A nanobody against a HicA family toxin

A proline in a loop of the target lay at the center of the starting interface, ringed by binder side chains. The target was a HicA family toxin from a type II toxin-antitoxin system of Actinomycetes, and the binder was a nanobody. Every structure and binding effect here was computed, and none was tested by experiment.

The target sequence was: MVTEEPTRSVVRRLRKAGFARISTDGRHSKWAHPSGVWVAVPESHRMISPGVVRKINQTIQLSKDAMS

The starting nanobody was: EVQLLESGGGEVQPGGSLRLSCAASGFTLSNHILSWYRQAPGKQREWVSTIFNDGNIYYAESVKGRFTISRDNAKNTLYLQMSSLRAEDTAVYYCATTDISGDGSGVAGPRDYWGQGTLVTVKP

Numbering is sequential along each chain and follows no antibody scheme. At the outset, the binder's Trp47, Thr50, Phe52 and Tyr58 surrounded that proline, Pro34, while CDR3 reached toward the target strand carrying Trp38. Each candidate was made from the running best, initially this design.

The first candidate carried R111L in CDR3, where the arginine had rested against target Ser35 and Gly36 and hydrogen-bonded to the Ser35 backbone. In this variant, predicted recognition of the target was poorer than in the running best. No reliable binding geometry emerged. A leucine side chain cannot donate that hydrogen bond, which may have mattered in this version of the loop.

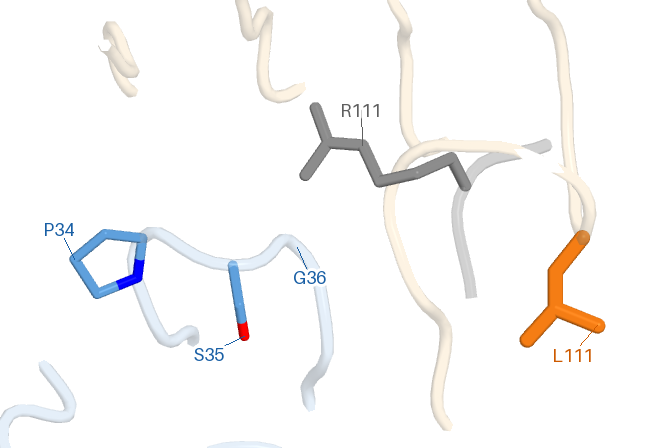
R111L is overlaid on the earlier pose near target Pro34, Ser35 and Gly36, with the old side chain gray, the new one orange and target residues blue. Dashes in these pictures mark polar contacts in a single prediction; only those that persist from model to model count as bonds in the text.

Next came T50F, S105W and G109V. In CDR2, Thr50 had contacted target Pro34 and hydrogen-bonded to its backbone. In CDR3, Ser105 had grazed target Ala40, and Gly109 target Gly36 and Val37. For this binder, modeled association was strongly disfavored relative to the running best. Its placement was uncertain, so crowding by the larger side chains was only a possible explanation.

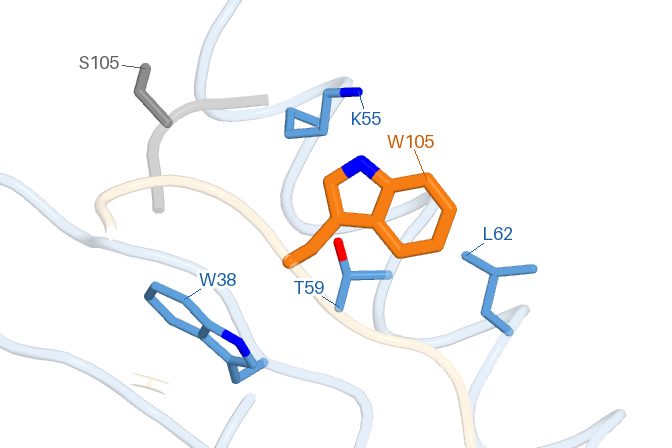
S105W is overlaid on the earlier pose beside target Trp38, Lys55, Thr59 and Leu62.

Another candidate combined T50F with S101Q and R111Y, replacing the threonine and arginine that bonded to the target loop and a CDR3 serine that brushed target Lys30. The predicted effect was much weaker binding. The complex had no dependable arrangement, perhaps because aromatic rings could not reproduce the original hydrogen bonds.

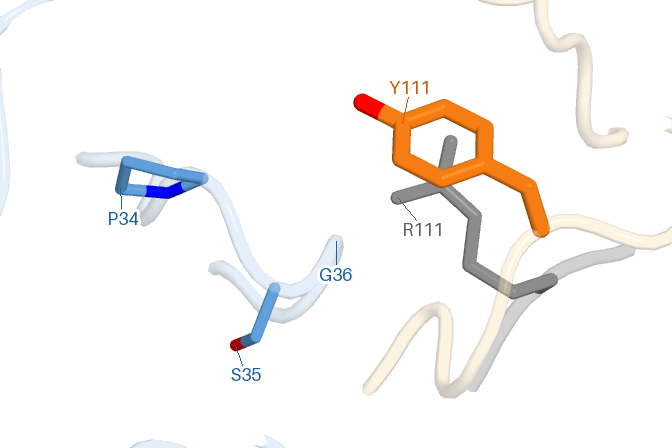
R111Y is shown with target Pro34, Ser35 and Gly36.

T50Y, D54W and R111H changed the same loop-binding pair, along with a CDR2 aspartate at the fringe of target Arg21 and Ile22. Computed recognition was far poorer than in the running best, again without a trustworthy pose. An oversized ring at binder position 50 was a recurring suspect, though it was never tried alone.

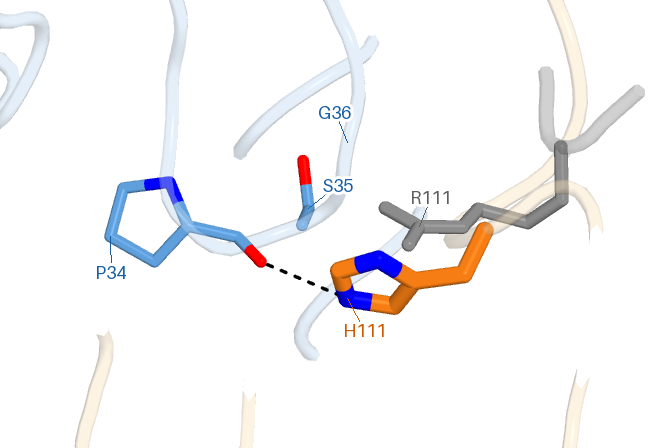
R111H is shown beside target Pro34, Ser35 and Gly36.

G104M, G109H and R111S all fell within CDR3. Gly104 had lightly touched target Trp38 and Ala40, Gly109 had skimmed target Gly36 and Val37, and Arg111 had bonded to target Ser35. Predicted association was disfavored relative to the running best. Met104 settled against target His28 and Ala40, and His109 gained packing and a backbone hydrogen bond with target Trp38, but Ser111 scarcely reached the loop. The gains apparently did not cover the loss of the arginine's contacts.

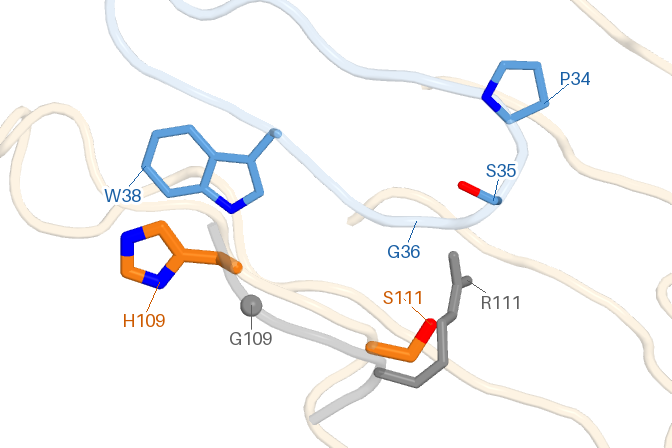
R111S and G109H appear with target Pro34, Ser35, Gly36 and Trp38.

G109S alone replaced the glycine that skimmed target Gly36 and Val37. Binding was expected to be neither stronger nor weaker, and the running best stayed unchanged. The serine found no lasting partner on the target, so its hydroxyl probably added little.

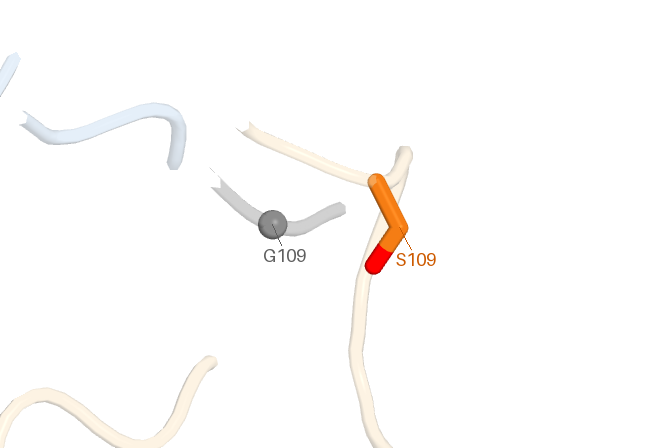
G109S is shown with no target residue near enough to draw.

D103P changed a CDR3 aspartate in marginal contact with target Trp38 and Ala40. In this variant, modeled recognition was poorer than in the running best. The proline only grazed target Lys30 and Trp38. Binder Trp47 gained a hydrogen bond to the target's Pro34 backbone, while Arg111 lost its packing against target Ser35. Proline restricts the backbone and may have bent CDR3 unfavorably.

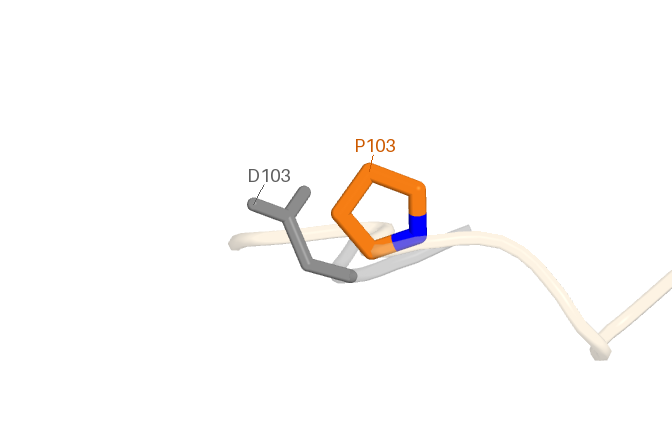
D103P is shown with no target residue within drawing distance.

G55R and N56Y in CDR2 came with G106S in CDR3, all at positions without steady target contact. For this binder, predicted association was favored, and it became the running best. Arg55 remained unengaged, but Tyr56 lay against target Ala20 and Ile22, a nonpolar patch suited to a ring. Ser106 met target Val37 and hydrogen-bonded to the target's Trp38 backbone through both its own backbone and its hydroxyl.

Nearby, binder Gly104 formed a backbone hydrogen bond with target Ala40, and Ser105 met target Val39. Binder Ile33 also reached target Ala32, although Arg111 lost packing on target Ser35. CDR3 seemed to have paired along the target strand, but the credit could not be divided among the changes.

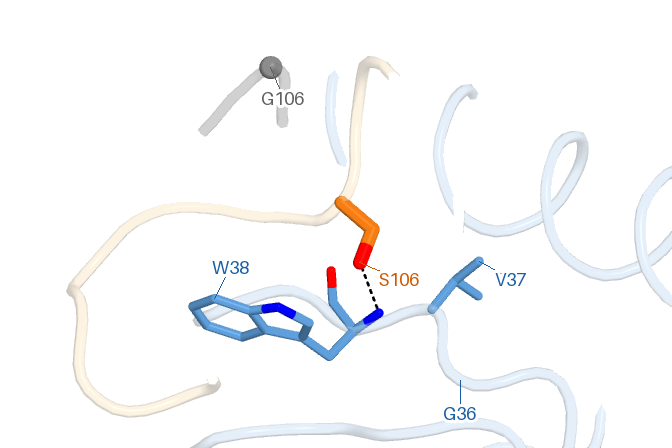
G106S is shown near target Gly36, Val37 and Trp38, with the old binder overlaid on the new pose.

On that background, I33F enlarged a CDR1 residue resting on target Ala32 and Gly36. The predicted effect was much weaker binding. The phenylalanine kept only the Ala32 contact. Binder Trp47 and Val107 gained contacts, but Thr50 and Phe52 lost their packing on target Pro34, suggesting that the ring had nudged CDR2 out of place.

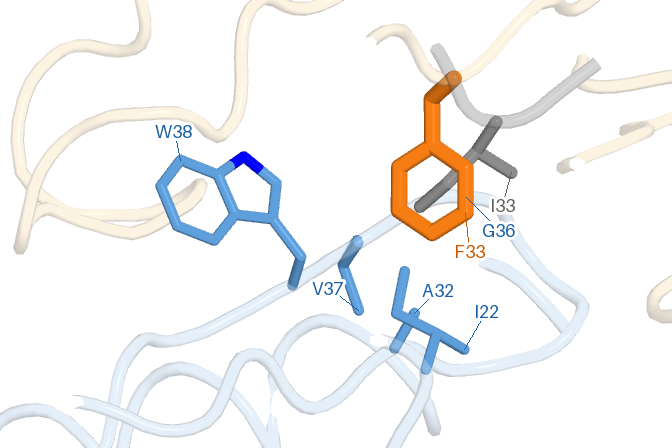
I33F appears among target Ile22, Ala32, Gly36, Val37 and Trp38.

T50F, Y58V and S106F replaced two CDR2 residues lying against target Pro34 and the serine bonded to target Trp38. Computed recognition was far poorer than in the running best. No credible pose was found, plausibly because bulky rings had replaced small hydroxyl groups that bonded to the target backbone.

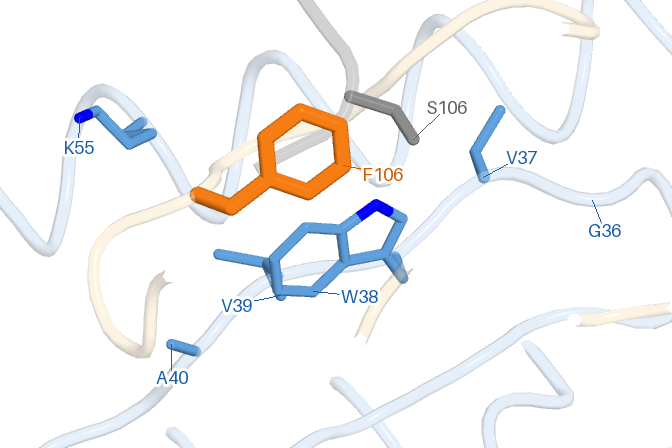
S106F is overlaid on the earlier pose beside target Gly36 through Ala40 and Lys55.

Then came F52D, D54N and S106G. In CDR2, Phe52 had covered target Ala20, Ile22, Ala32, His33 and Pro34, while Asp54 had no stable contact. Ser106 had held the target strand. Modeled association was strongly disfavored relative to the running best, and the binder could not be placed reliably. A charge on a largely nonpolar patch was a likely cost, as was removal of the serine hydroxyl.

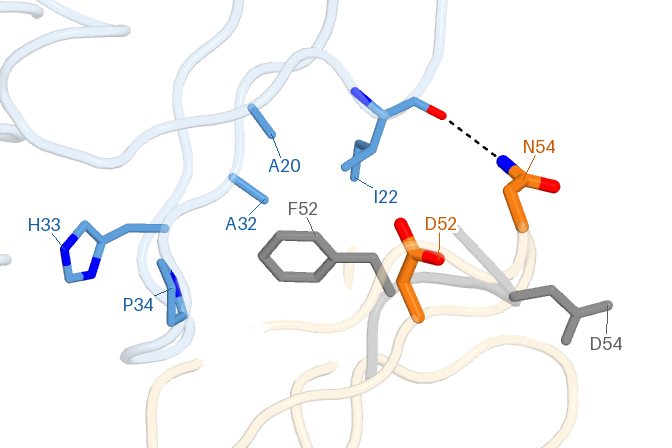
F52D and D54N are shown with target Ala20, Ile22, Ala32, His33 and Pro34.

I33L, Y56T and R111V touched all three CDRs. Ile33 had contacted target Ala32 and Gly36, Tyr56 target Ala20 and Ile22, and Arg111 target Ser35 and Gly36. Binding was predicted to become much weaker. Leu33 retained only Gly36, Thr56 lost steady contact, and Val111 merely brushed Ser35. New packing by binder Trp47 and Pro110 apparently could not compensate.

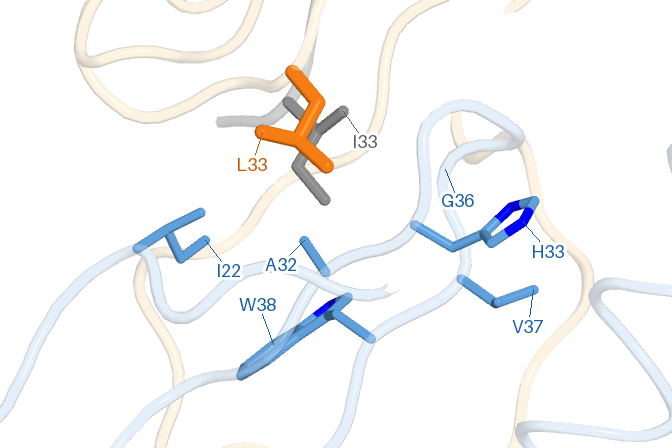
I33L appears with target Ile22, Ala32, His33 and Gly36 through Trp38.

F52Y, S101N and G102Y altered the phenylalanine on the nonpolar patch, the serine near target Lys30, and a CDR3 glycine whose backbone bonded to that lysine. Predicted recognition was far poorer than in the running best. Tyr52 kept only target Ile22, Asn101 stayed peripheral, and Tyr102 lost the lysine bond. Despite gains at binder Trp47 and Val107, Gly104 and Ser105 lost their hold on the target strand. Replacing the glycine may have distorted CDR3.

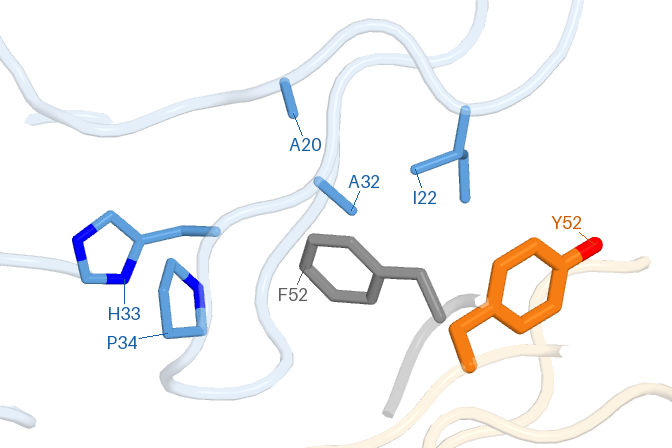
F52Y is shown beside target Ala20, Ile22, Ala32, His33 and Pro34.

P110G replaced a CDR3 proline that lightly touched target Ser35, Gly36 and Val37. For this binder, computed association was favored over the running best, and the change was carried forward. The glycine made no steady contact, and binder Thr98 and Arg111 lost their hydrogen bonds to the target backbone. The contacts did not explain the gain, though a more flexible loop might have relieved strain.

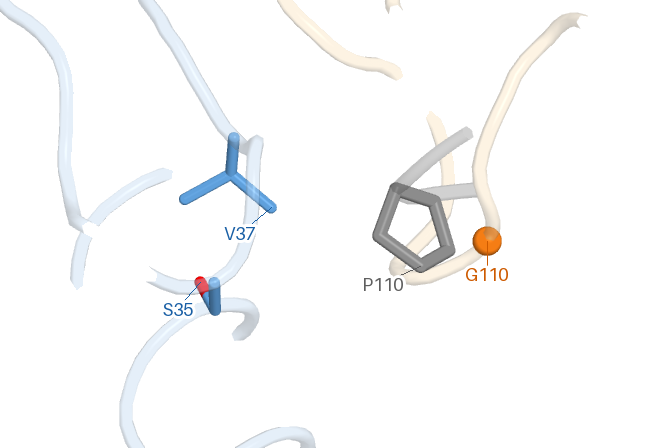
P110G is shown near target Ser35 and Val37.

N53D, D103I and R111L followed. Asn53 in CDR2 had grazed target Ile22, Asp103 had sat near the like charge of target Asp25, and Arg111 had rested on target Gly36. The expected effect was much weaker binding. Asp53 and Leu111 kept their predecessors' contacts, Ile103 brushed target Trp38, and binder Tyr56 and Ser101 gained hydrogen bonds. These contacts left the result unexplained, although the new charge beside Ile22 may have been costly.

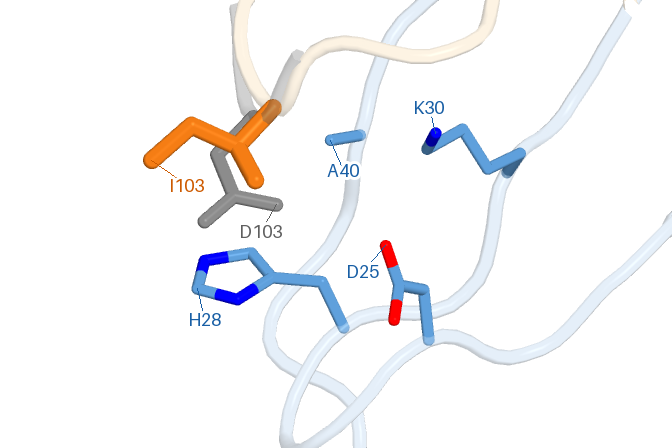
D103I appears with target Asp25, His28, Lys30 and Ala40.

F52W, V107S and R111L changed the ring on the nonpolar patch, a CDR3 valine grazing target Leu62, and the arginine on target Gly36. In this variant, predicted recognition was improved, making it the running best. Trp52 contacted only target Ile22, Ser107 still grazed Leu62, and Leu111 lay against target Gly36 and Val37. Binder Trp47 gained a bond to the target's Pro34 backbone and packing on Ser35, Thr98 met target Trp38, and Ile33 left target Ala32. No change was isolated, but leucine may have been acceptable here because the arginine's hydrogen bond was already gone.

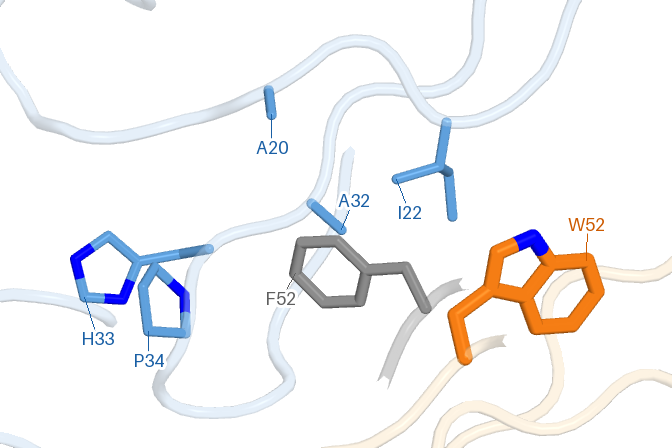
F52W is shown with target Ala20, Ile22, Ala32, His33 and Pro34.

That candidate was the best overall and was predicted to bind far better than the start. It carried F52W, G55R, N56Y, G106S, V107S, P110G and R111L.

Its sequence was: EVQLLESGGGEVQPGGSLRLSCAASGFTLSNHILSWYRQAPGKQREWVSTIWNDRYIYYAESVKGRFTISRDNAKNTLYLQMSSLRAEDTAVYYCATTDISGDGSSSAGGLDYWGQGTLVTVKP

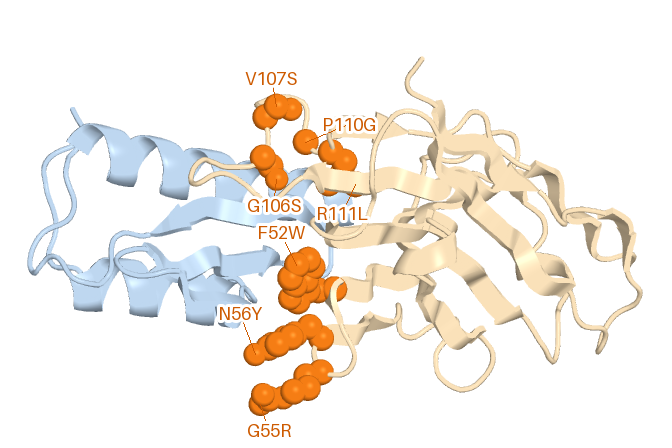
The whole final complex shows the target in pale blue and the binder in pale orange, with side chains that differ from the start as orange spheres.

So what did this target want? Around its Pro34 and Ser35 loop, the predictions favored the binder's aromatic Tyr37, Trp47 and Tyr58, together with a small hydrogen-bonding Thr50. Over target Ile22, they favored Trp52 and Tyr56, with isoleucine at binder position 33. Along the target's Trp38 strand, they favored a CDR3 offering backbone hydrogen bonds, packing from Thr98 and Ile100, and a small hydroxyl at position 106, supported by Gly102 bonded to target Lys30 and by glycine at position 110.

The predictions disfavored phenylalanine at binder position 33 and proline at 103, as well as combinations that put a ring at 50, 102 or 106 or a new negative charge near target Ile22. Leucine at 111 depended on context: it was disfavored alone in the starting binder, yet belonged to the most favored design once its surroundings had changed.